Fitting a nanobody to a 3-ketosteroid-9-alpha-hydroxylase oxygenase subunit

How does a binder grip a surface where greasy side chains lie beside charged ones? It must cover the hydrophobic parts while replacing the hydrogen bonds that polar groups would otherwise make with water. This problem arises on the strands of our target, a 3-ketosteroid-9-alpha-hydroxylase oxygenase subunit from Bacilli, possibly a single domain of it.

Target sequence: MKTKQKFLVGRLEDLPKQMGYECLIANEKIAIFRLSDDRVKAIRNVCPHKNGPLAEGTVSGDFVFCPLHDYKISLQDGRVEEPDEGCVETYEVDILDGLVYVRI

Starting nanobody: EVKLVESGGGLVQPGGSLRLSCAASGSISSLFLMGWYRQTPGKQRDLVADILISESPRYGDSVKGRFTISRDNTKNTVYLQMNSLKPEDTAVYYCYGISLEGVWYWGQGTQVTVSS

Predicted structure:
Amino acid sequence: MKTKQKFLVGRLEDLPKQMGYECLIANEKIAIFRLSDDRVKAIRNVCPHKNGPLAEGTVSGDFVFCPLHDYKISLQDGRVEEPDEGCVETYEVDILDGLVYVRI
Amino acid sequence: EVKLVESGGGLVQPGGSLRLSCAASGSISSLFLMGWYRQTPGKQRDLVADILISESPRYGDSVKGRFTISRDNTKNTVYLQMNSLKPEDTAVYYCYGISLEGVWYWGQGTQVTVSS
């Protein structure tokens, strides 16, 4: 089993709250979200159906809404909420001394 | 293997200035983040300042307006200009750097003493 690598993506204070931020890490497009309570979530920046850029979606609670078709996607596990189908890969996030790391 | 080599510490009178330098060497390109922590005996390390490879700086509250951090990415070197020094700035100053892969590197520390 391949060990995931940890990548520094920035400082928490530089991430806007309730907005997505796209990073290119290890040739993957990652959408990073700083929530209102300072938790940080990372998901693949591609909506399952039409490849919409999830980093551009509206954030509400623990969900992001795809900007193309308003699919509601959980930032916790990447699942698309019913009645729609699909899932998006999620990534572990570590915060240490105000620095944000993503494991890929 | 990356090594951080510090210079510029010493003894200075209150109100004086010092400039710290820290060069990264080894088979690595520029570090994503470079900066300085300081530690006084019996206390936790405190962030002094750090600066991203994009040259975006961050400062600890106690040094804002007095210290300026900068970096030269072609030399993998970070600089800390310390002005208006106060006795509470007395500490061991540790250079640090973090690679894109999240690996931390630390210098050996340099003593800064602000005393009449």
């Amino acid at each position: 089993m391949k060990t995931k690598q940890k990548f520094l993506v920035g400082r928490l204070e530089d991430l806007p709250k309730q907005m997505g931020y796209e990073c290119l890490i290890a040739n993957e497009k990652i959408a990073i979200f700083r929530l209102s309570d300072d938790r940080v979530k990372a998901i693949r920046n591609v909506c399952p159906h039409k490849n919409g850029p999830l980093a551009e979606g509206t954030v509400s609670g623990d969900f992001v809404f795809c900007p193309l078709h308003d699919y509601k996607i959980s930032l916790q596990d990447g699942r698309v909420e019913e009645p729609d189908e699909g899932c998006v890969e999620t990534y572990e996030v570590d915060i240490l001394d105000g620095l944000v790391y993503v494991r890929i | 293997e990356v090594k951080l080599v510090e210079s510029g510490g010493g003894l200075v009178q209150p109100g004086g200035s010092l400039r710290l330098s820290c060069a990264a060497s080894g088979s690595i390109s520029s570090l994503f983040l470079m900066g300085w922590y300081r530690q006084t005996p019996g206390k936790q390390r405190d962030l002094v300042a750090d600066i991203l490879i994009s040259e975006s700086p961050r400062y600890g509250d106690s040094v804002k307006g007095r210290f300026t951090i900068s970096r030269d990415n072609t030399k993998n070197t970070v600089y800390l200009q310390m002005n208006s020094l106060k006795p509470e700035d007395t500490a061991v100053y540790y250079c640090y750097g973090i690679s894109l892969e999240g690996v931390w590197y630390w210098g050996q520390g340099t003593q800064v003493t602000v005393s009449s």

Residues are numbered sequentially along each chain, not by an antibody scheme. All structures and effects here come from comparing computed models, and none is measured.

At the start, the binder's CDR1 rests Phe32 on target Leu8 and Val9, and Leu33 on target Leu99. In CDR2, Asp50, Leu52, Ser56 and Arg58 surround target Arg11, with Asp50 forming a salt bridge. In CDR3, Ile98 and Leu100 meet target Leu8, while Trp104 reaches target Leu99 and Tyr101. Each variant is made from, and compared with, the best so far, called the working design.

What does L100Q+G102A+W104E do in CDR3? Predicted binding is greatly improved. Gln100 keeps the backbone hydrogen bond to target Leu8, and Ala102 adds a methyl group against target Lys6 and Tyr101, which glycine only grazed. Glu104 gives up the tryptophan's packing on target Leu99 and hydrogen bond to Tyr101. The closer fit at 102 may contribute, but the effects cannot be separated. All three substitutions enter the working design.

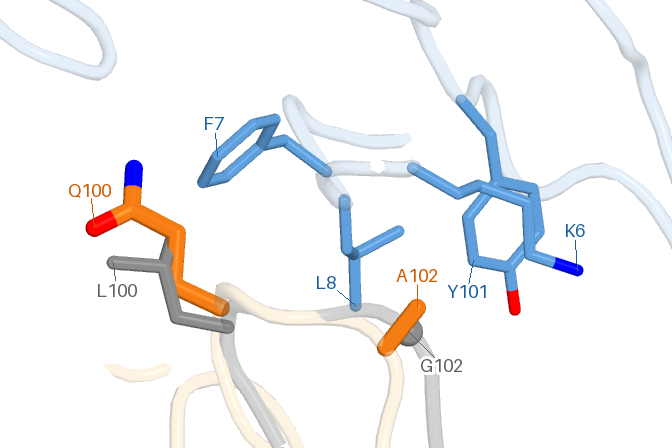
L100Q and G102A beside target Lys6, Phe7, Leu8 and Tyr101, with old side chains gray, new ones orange and target residues blue. The close-ups each come from a single predicted structure, whose polar contacts are dashed; only those that persist from model to model count as bonds in the text.

How does P57T, in CDR2, fare? It is expected to help, and it is carried forward. Threonine, like proline, only brushes target Arg11. Nearby, however, binder Leu52 now lies against target Gly10, Ser56 gains a hydrogen bond to target Asp14, and Arg58 stops packing on Arg11. Removing proline's rigid ring plausibly lets the loop settle differently.

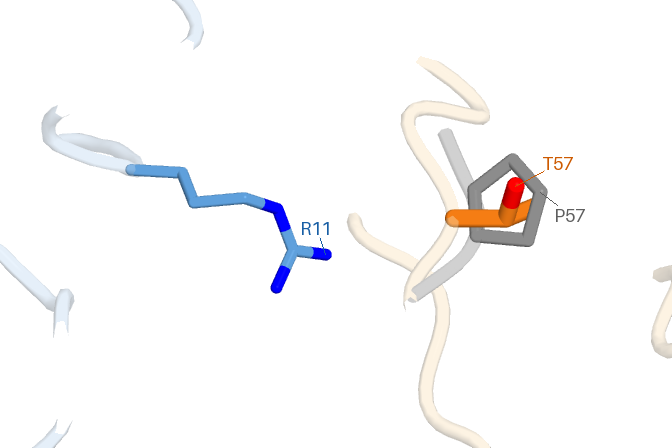
P57T beside target Arg11.

What follows from I51Y+S56Y+T57H in the same loop? This is a much poorer predicted binder. Tyr56 leans on target Asp14 but loses serine's hydrogen bonds to it and to Arg11, while Tyr51 and His57 find no steady partner. Binder Leu52 also leaves target Gly10. The rings may be too bulky here, though no single one can be blamed.

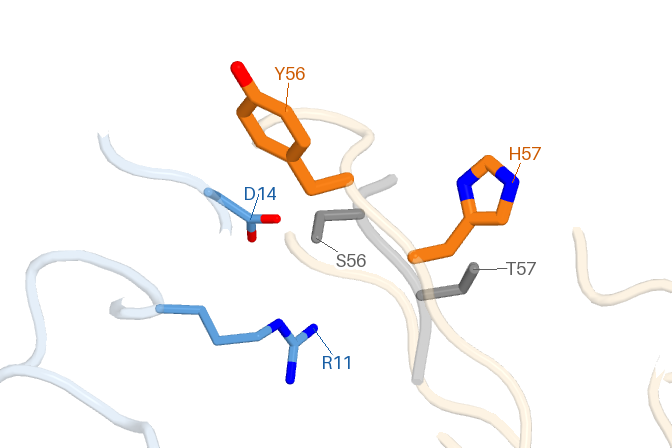
S56Y and T57H with target Arg11 and Asp14.

What about S56R by itself? Predicted binding is sharply reduced. Arginine keeps the backbone bond to target Arg11, but merely rests against Asp14, with no salt bridge. Serine's side-chain hydrogen bonds disappear, as does binder Leu52's contact with target Gly10. A long cation seems unable to replace a short hydroxyl.

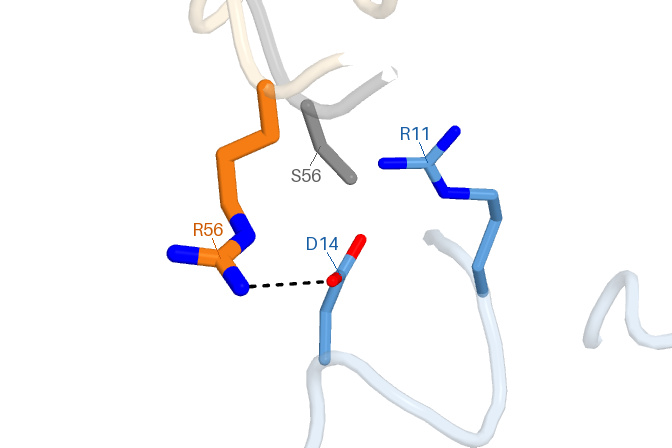
S56R with target Arg11 and Asp14.

How does F32W+L52T+E101W, spanning all three CDRs, compare? It is expected to hurt considerably. Trp32 covers target Leu8, Val9 and Gly10 as phenylalanine did, and Trp101 meets target Phe7 as glutamate did. The shorter Thr52 loses target Gly10 and scarcely reaches Arg11, making it a likely but unproven culprit.

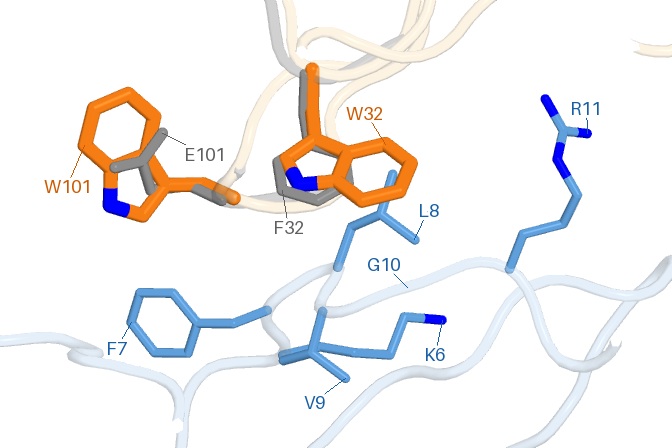
F32W and E101W along target residues Lys6 to Arg11.

What is the effect of R58Y in CDR2? Predicted binding is essentially unchanged, so Arg58 stays. Tyrosine removes a positive charge near target Arg11, but also forfeits a hydrogen bond to the backbone of target Asp97. The relief and the loss may cancel.

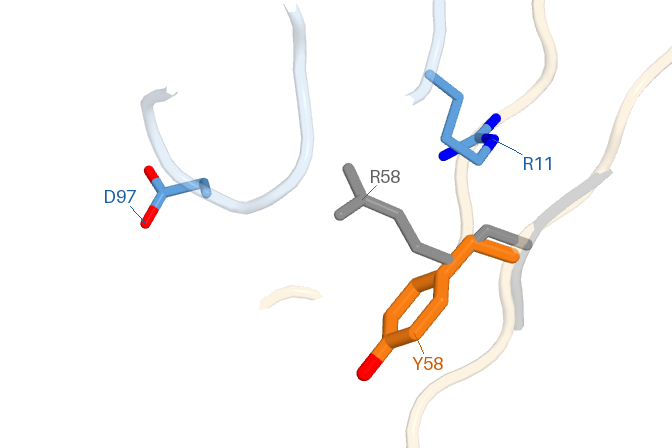
R58Y with target Arg11 and Asp97.

Where does I51Q+L52Y+E101Q lead? It gives a poorer predicted binder. Gln51 stays marginal and Gln101 still meets target Phe7. Tyr52 contacts target Leu8 and hydrogen-bonds to the Gly10 backbone, but leaves Arg11. Meanwhile, binder Phe32 loses target Val9 and Gly10, and binder Glu55 approaches the like-charged target Asp14. The new bond may cost more in neighboring fit than it earns.

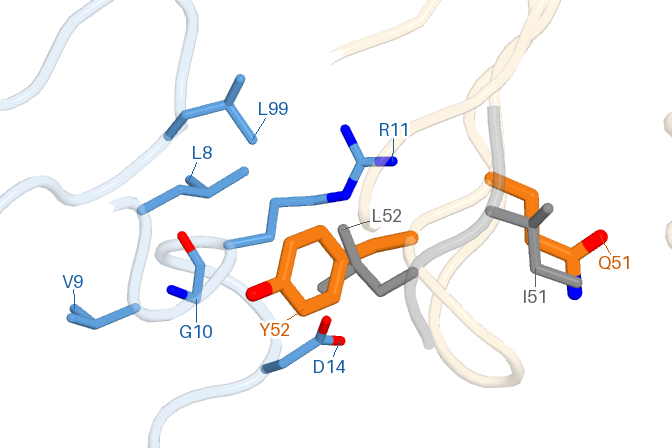
L52Y and I51Q near target Leu8, Gly10, Arg11 and Asp14.

What happens with I51W+L52N+A102L? Predicted binding is greatly reduced, and the model cannot place the binder reliably. Leu52 had covered target Gly10 and Arg11, and Ala102 had fitted against target Lys6 and Tyr101. Added polarity at 52 or added bulk at 51 or 102 could be responsible, but there are no dependable new contacts to consult.

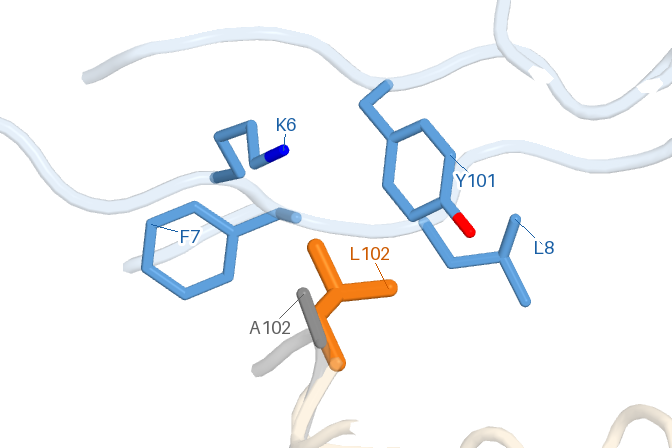
A102L near target Lys6, Phe7, Leu8 and Tyr101.

Does E101D, in CDR3, alter the picture? Predicted binding stays about level, and Glu101 is retained. Aspartate has the same charge and still lies against target Phe7, so this contact apparently tolerates a shorter side chain.

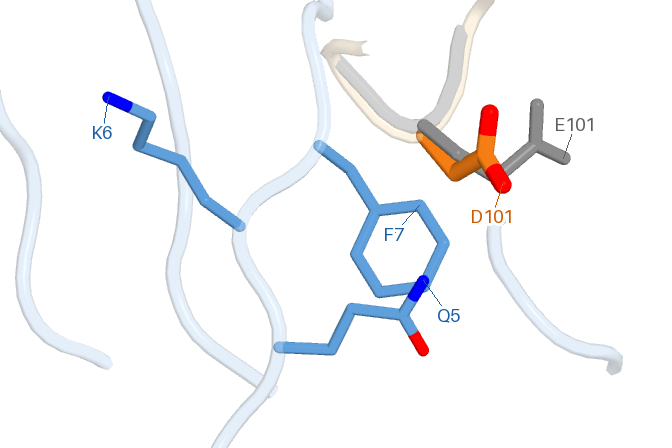
E101D beside target Gln5, Lys6 and Phe7.

And E55G, in CDR2? It is expected to make little difference and is not adopted. Neither glutamate nor glycine makes a lasting contact with the target, which is consistent with a side chain that contributes little.

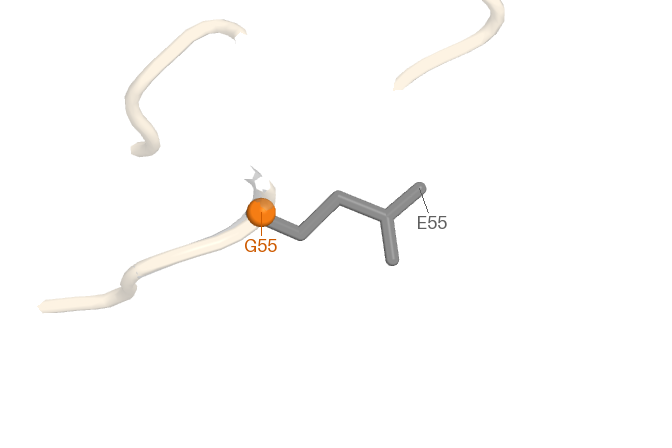
E55G, with no target residue near enough to be drawn.

What does L52R do alone? It is expected to hurt severely, and no trustworthy bound arrangement emerges. Leucine offered a nonpolar surface to target Gly10 and Arg11. Arginine would bring a positive charge beside Arg11, so repulsion and poor fit are reasonable guesses.

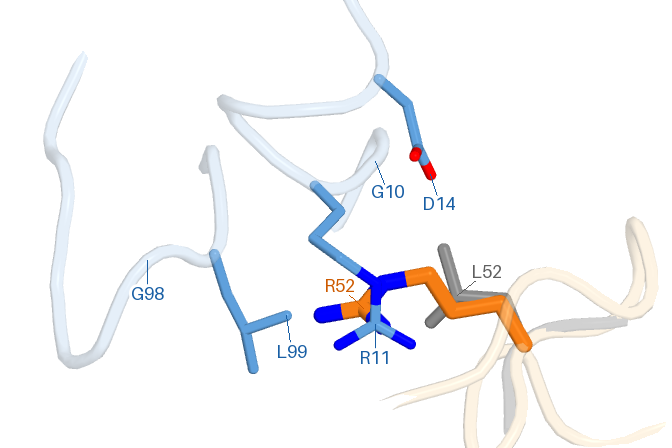
L52R, overlaid on the working design's pose, near target Gly10, Arg11 and Asp14.

How does F32Y, in CDR1, turn out? Predicted binding is about the same, and Phe32 remains. The ring still covers target Leu8, Val9 and Gly10, and its hydroxyl adds a hydrogen bond to the Val9 backbone. That bond may only repay the cost of taking the hydroxyl out of water.

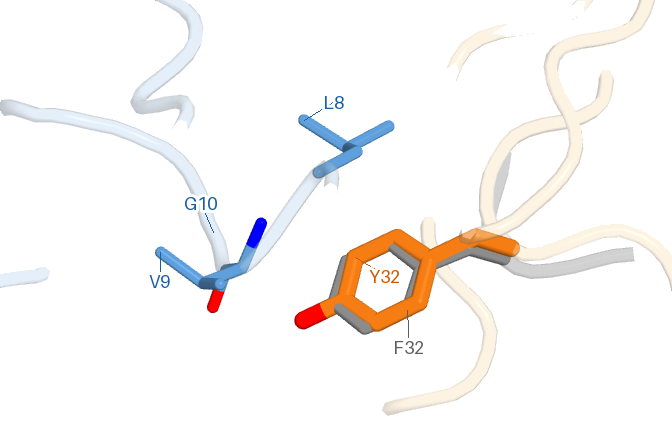
F32Y against target Leu8, Val9 and Gly10.

What comes of S56E? The variant is a far poorer predicted binder. The backbone bond to target Arg11 survives, but serine's side-chain bonds give way to a carboxylate near the negative target Asp14. Binder Leu33 and Leu52 also lose target Leu99 and Gly10, respectively, suggesting that the disturbance spreads.

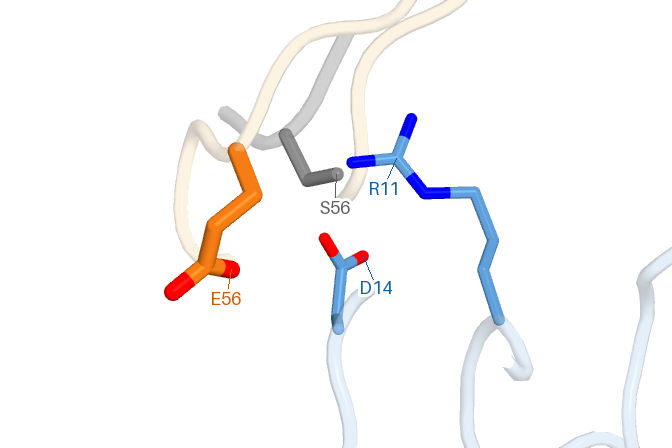
S56E with target Arg11 and Asp14.

How does the shorter acid, S56D, compare with the working design? Predicted binding again falls steeply. Aspartate also faces target Asp14, the same leucine contacts vanish, and binder Arg58 loses its bond to target Asp97. Since arginine also does badly here, the missing hydroxyl bonds are a better common explanation than charge alone.

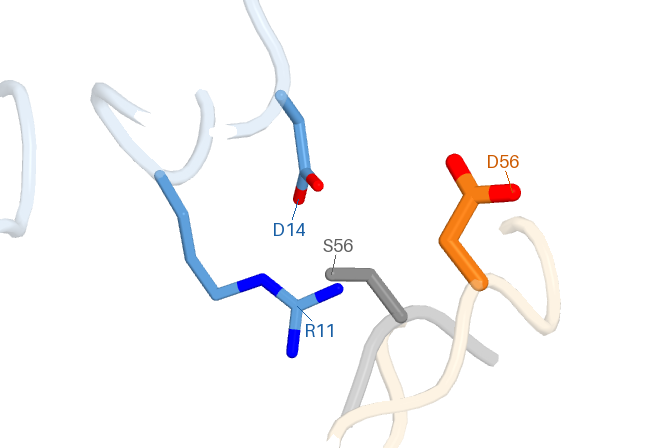
S56D with target Arg11 and Asp14.

What is the result of F32W+L52I+S56N? Predicted binding is much reduced, with no reliable placement on the target. These changes alter both the packing along target Leu8 to Arg11 and the serine bonded to Arg11 and Asp14. Losing that serine is suspect given the earlier variants, but this one cannot assign the cause.

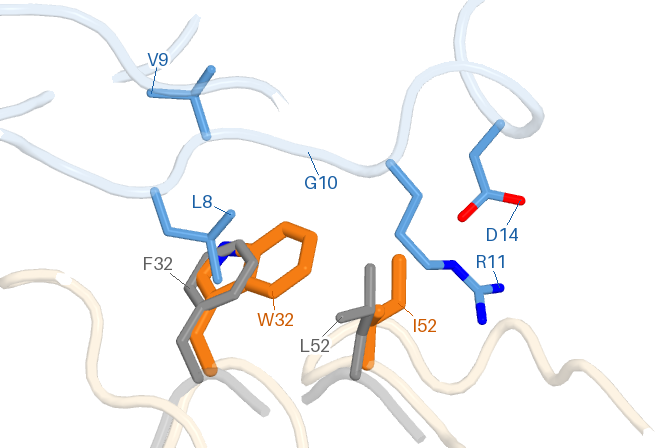
F32W and L52I near target Leu8 to Arg11 and Asp14.

What does L52Y+T57S+R58M bring to CDR2? It is expected to hurt substantially. Tyr52 hydrogen-bonds to target Asp14 and the Arg11 backbone, Ser57 has no steady contact, and Met58 trades the bond to target Asp97 for packing on Arg11 and Glu13. However, binder Ser56 loses its backbone bond to Arg11, while Phe32 and Leu33 slip off target Gly10 and Leu99. The new contacts apparently do not compensate.

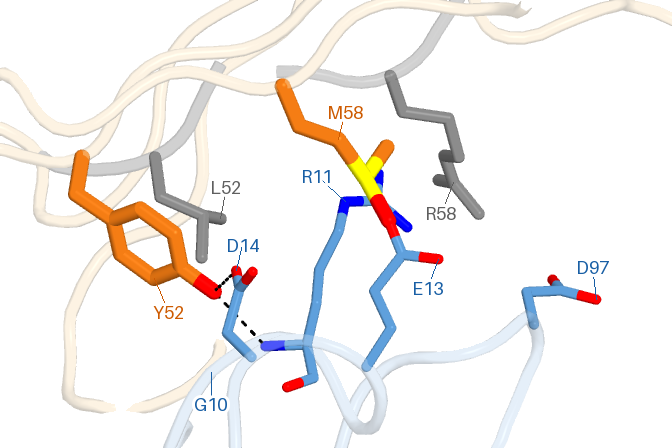
L52Y and R58M with target Gly10, Arg11, Glu13, Asp14 and Asp97.

How does D50Q+L52Q+Q100L perform? It is a much poorer predicted binder, whose position is too uncertain to interpret. Neutral Gln50 cannot reproduce the salt bridge to target Arg11, and Gln52 makes a packing residue polar. Either could matter, and the return to Leu100 is not tested separately.

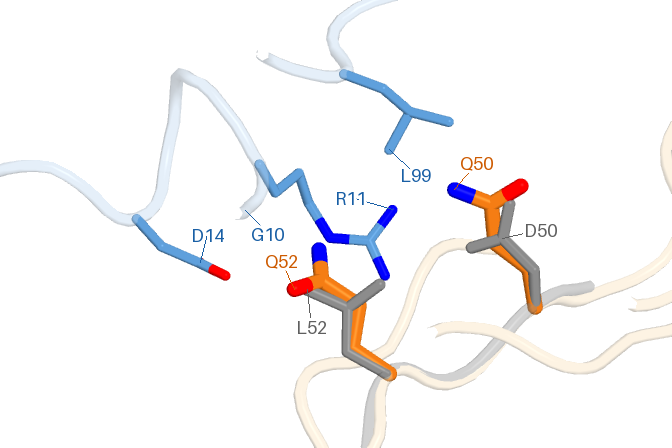
L52Q and D50Q, overlaid on the working design's pose, near target Gly10, Arg11, Asp14 and Leu99.

What should we expect of S56D+I98F+Q100L? Predicted binding is strongly reduced, and the model settles on no convincing complex. Ile98 had rested on target Leu8 and Gln100 had bonded to its backbone. Since S56D alone is already expected to hurt badly, little can be concluded about either CDR3 substitution.

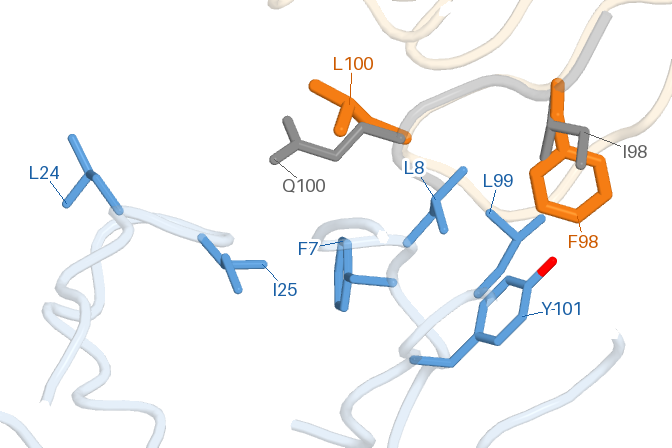
I98F and Q100L, overlaid on the working design's pose, near target Phe7, Leu8, Leu24, Ile25, Leu99 and Tyr101.

The best design overall carries P57T+L100Q+G102A+W104E. It is a far better predicted binder than the start, although its modelled interface is only moderately certain.

Final nanobody: EVKLVESGGGLVQPGGSLRLSCAASGSISSLFLMGWYRQTPGKQRDLVADILISESTRYGDSVKGRFTISRDNTKNTVYLQMNSLKPEDTAVYYCYGISQEAVEYWGQGTQVTVSS

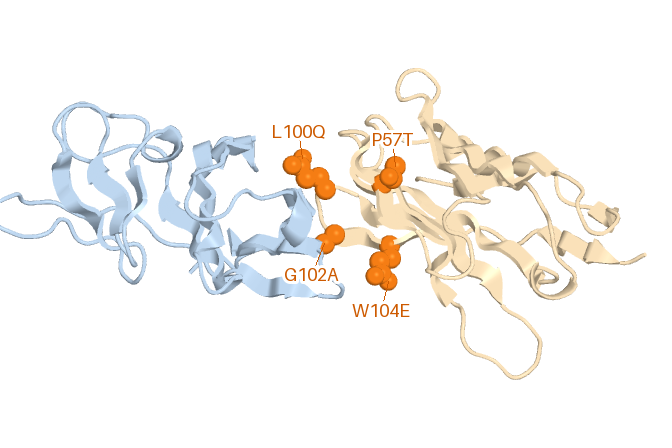
The final complex, with the target pale blue, the binder pale orange and side chains that differ from the start as orange spheres.

What, then, does this target want? Along its Lys6 to Gly10 strand, the predictions favor phenylalanine or tyrosine at binder position 32 and a backbone hydrogen bond from position 100. The best design also places Ile98 on target Leu8, Leu33 on target Leu99 and a small Ala102 against target Lys6 and Tyr101, though none is tested alone. Around target Arg11 and Asp14, the predictions favor nonpolar Leu52, the compact hydroxyl of Ser56 and threonine over proline at 57, with Asp50 supplying a salt bridge.

Binder positions 55, 58 and 101 tolerate the single substitutions tried. The predictions argue against charge or bulk at 56, against arginine at 52, and against chasing extra hydrogen bonds at the expense of neighboring packing.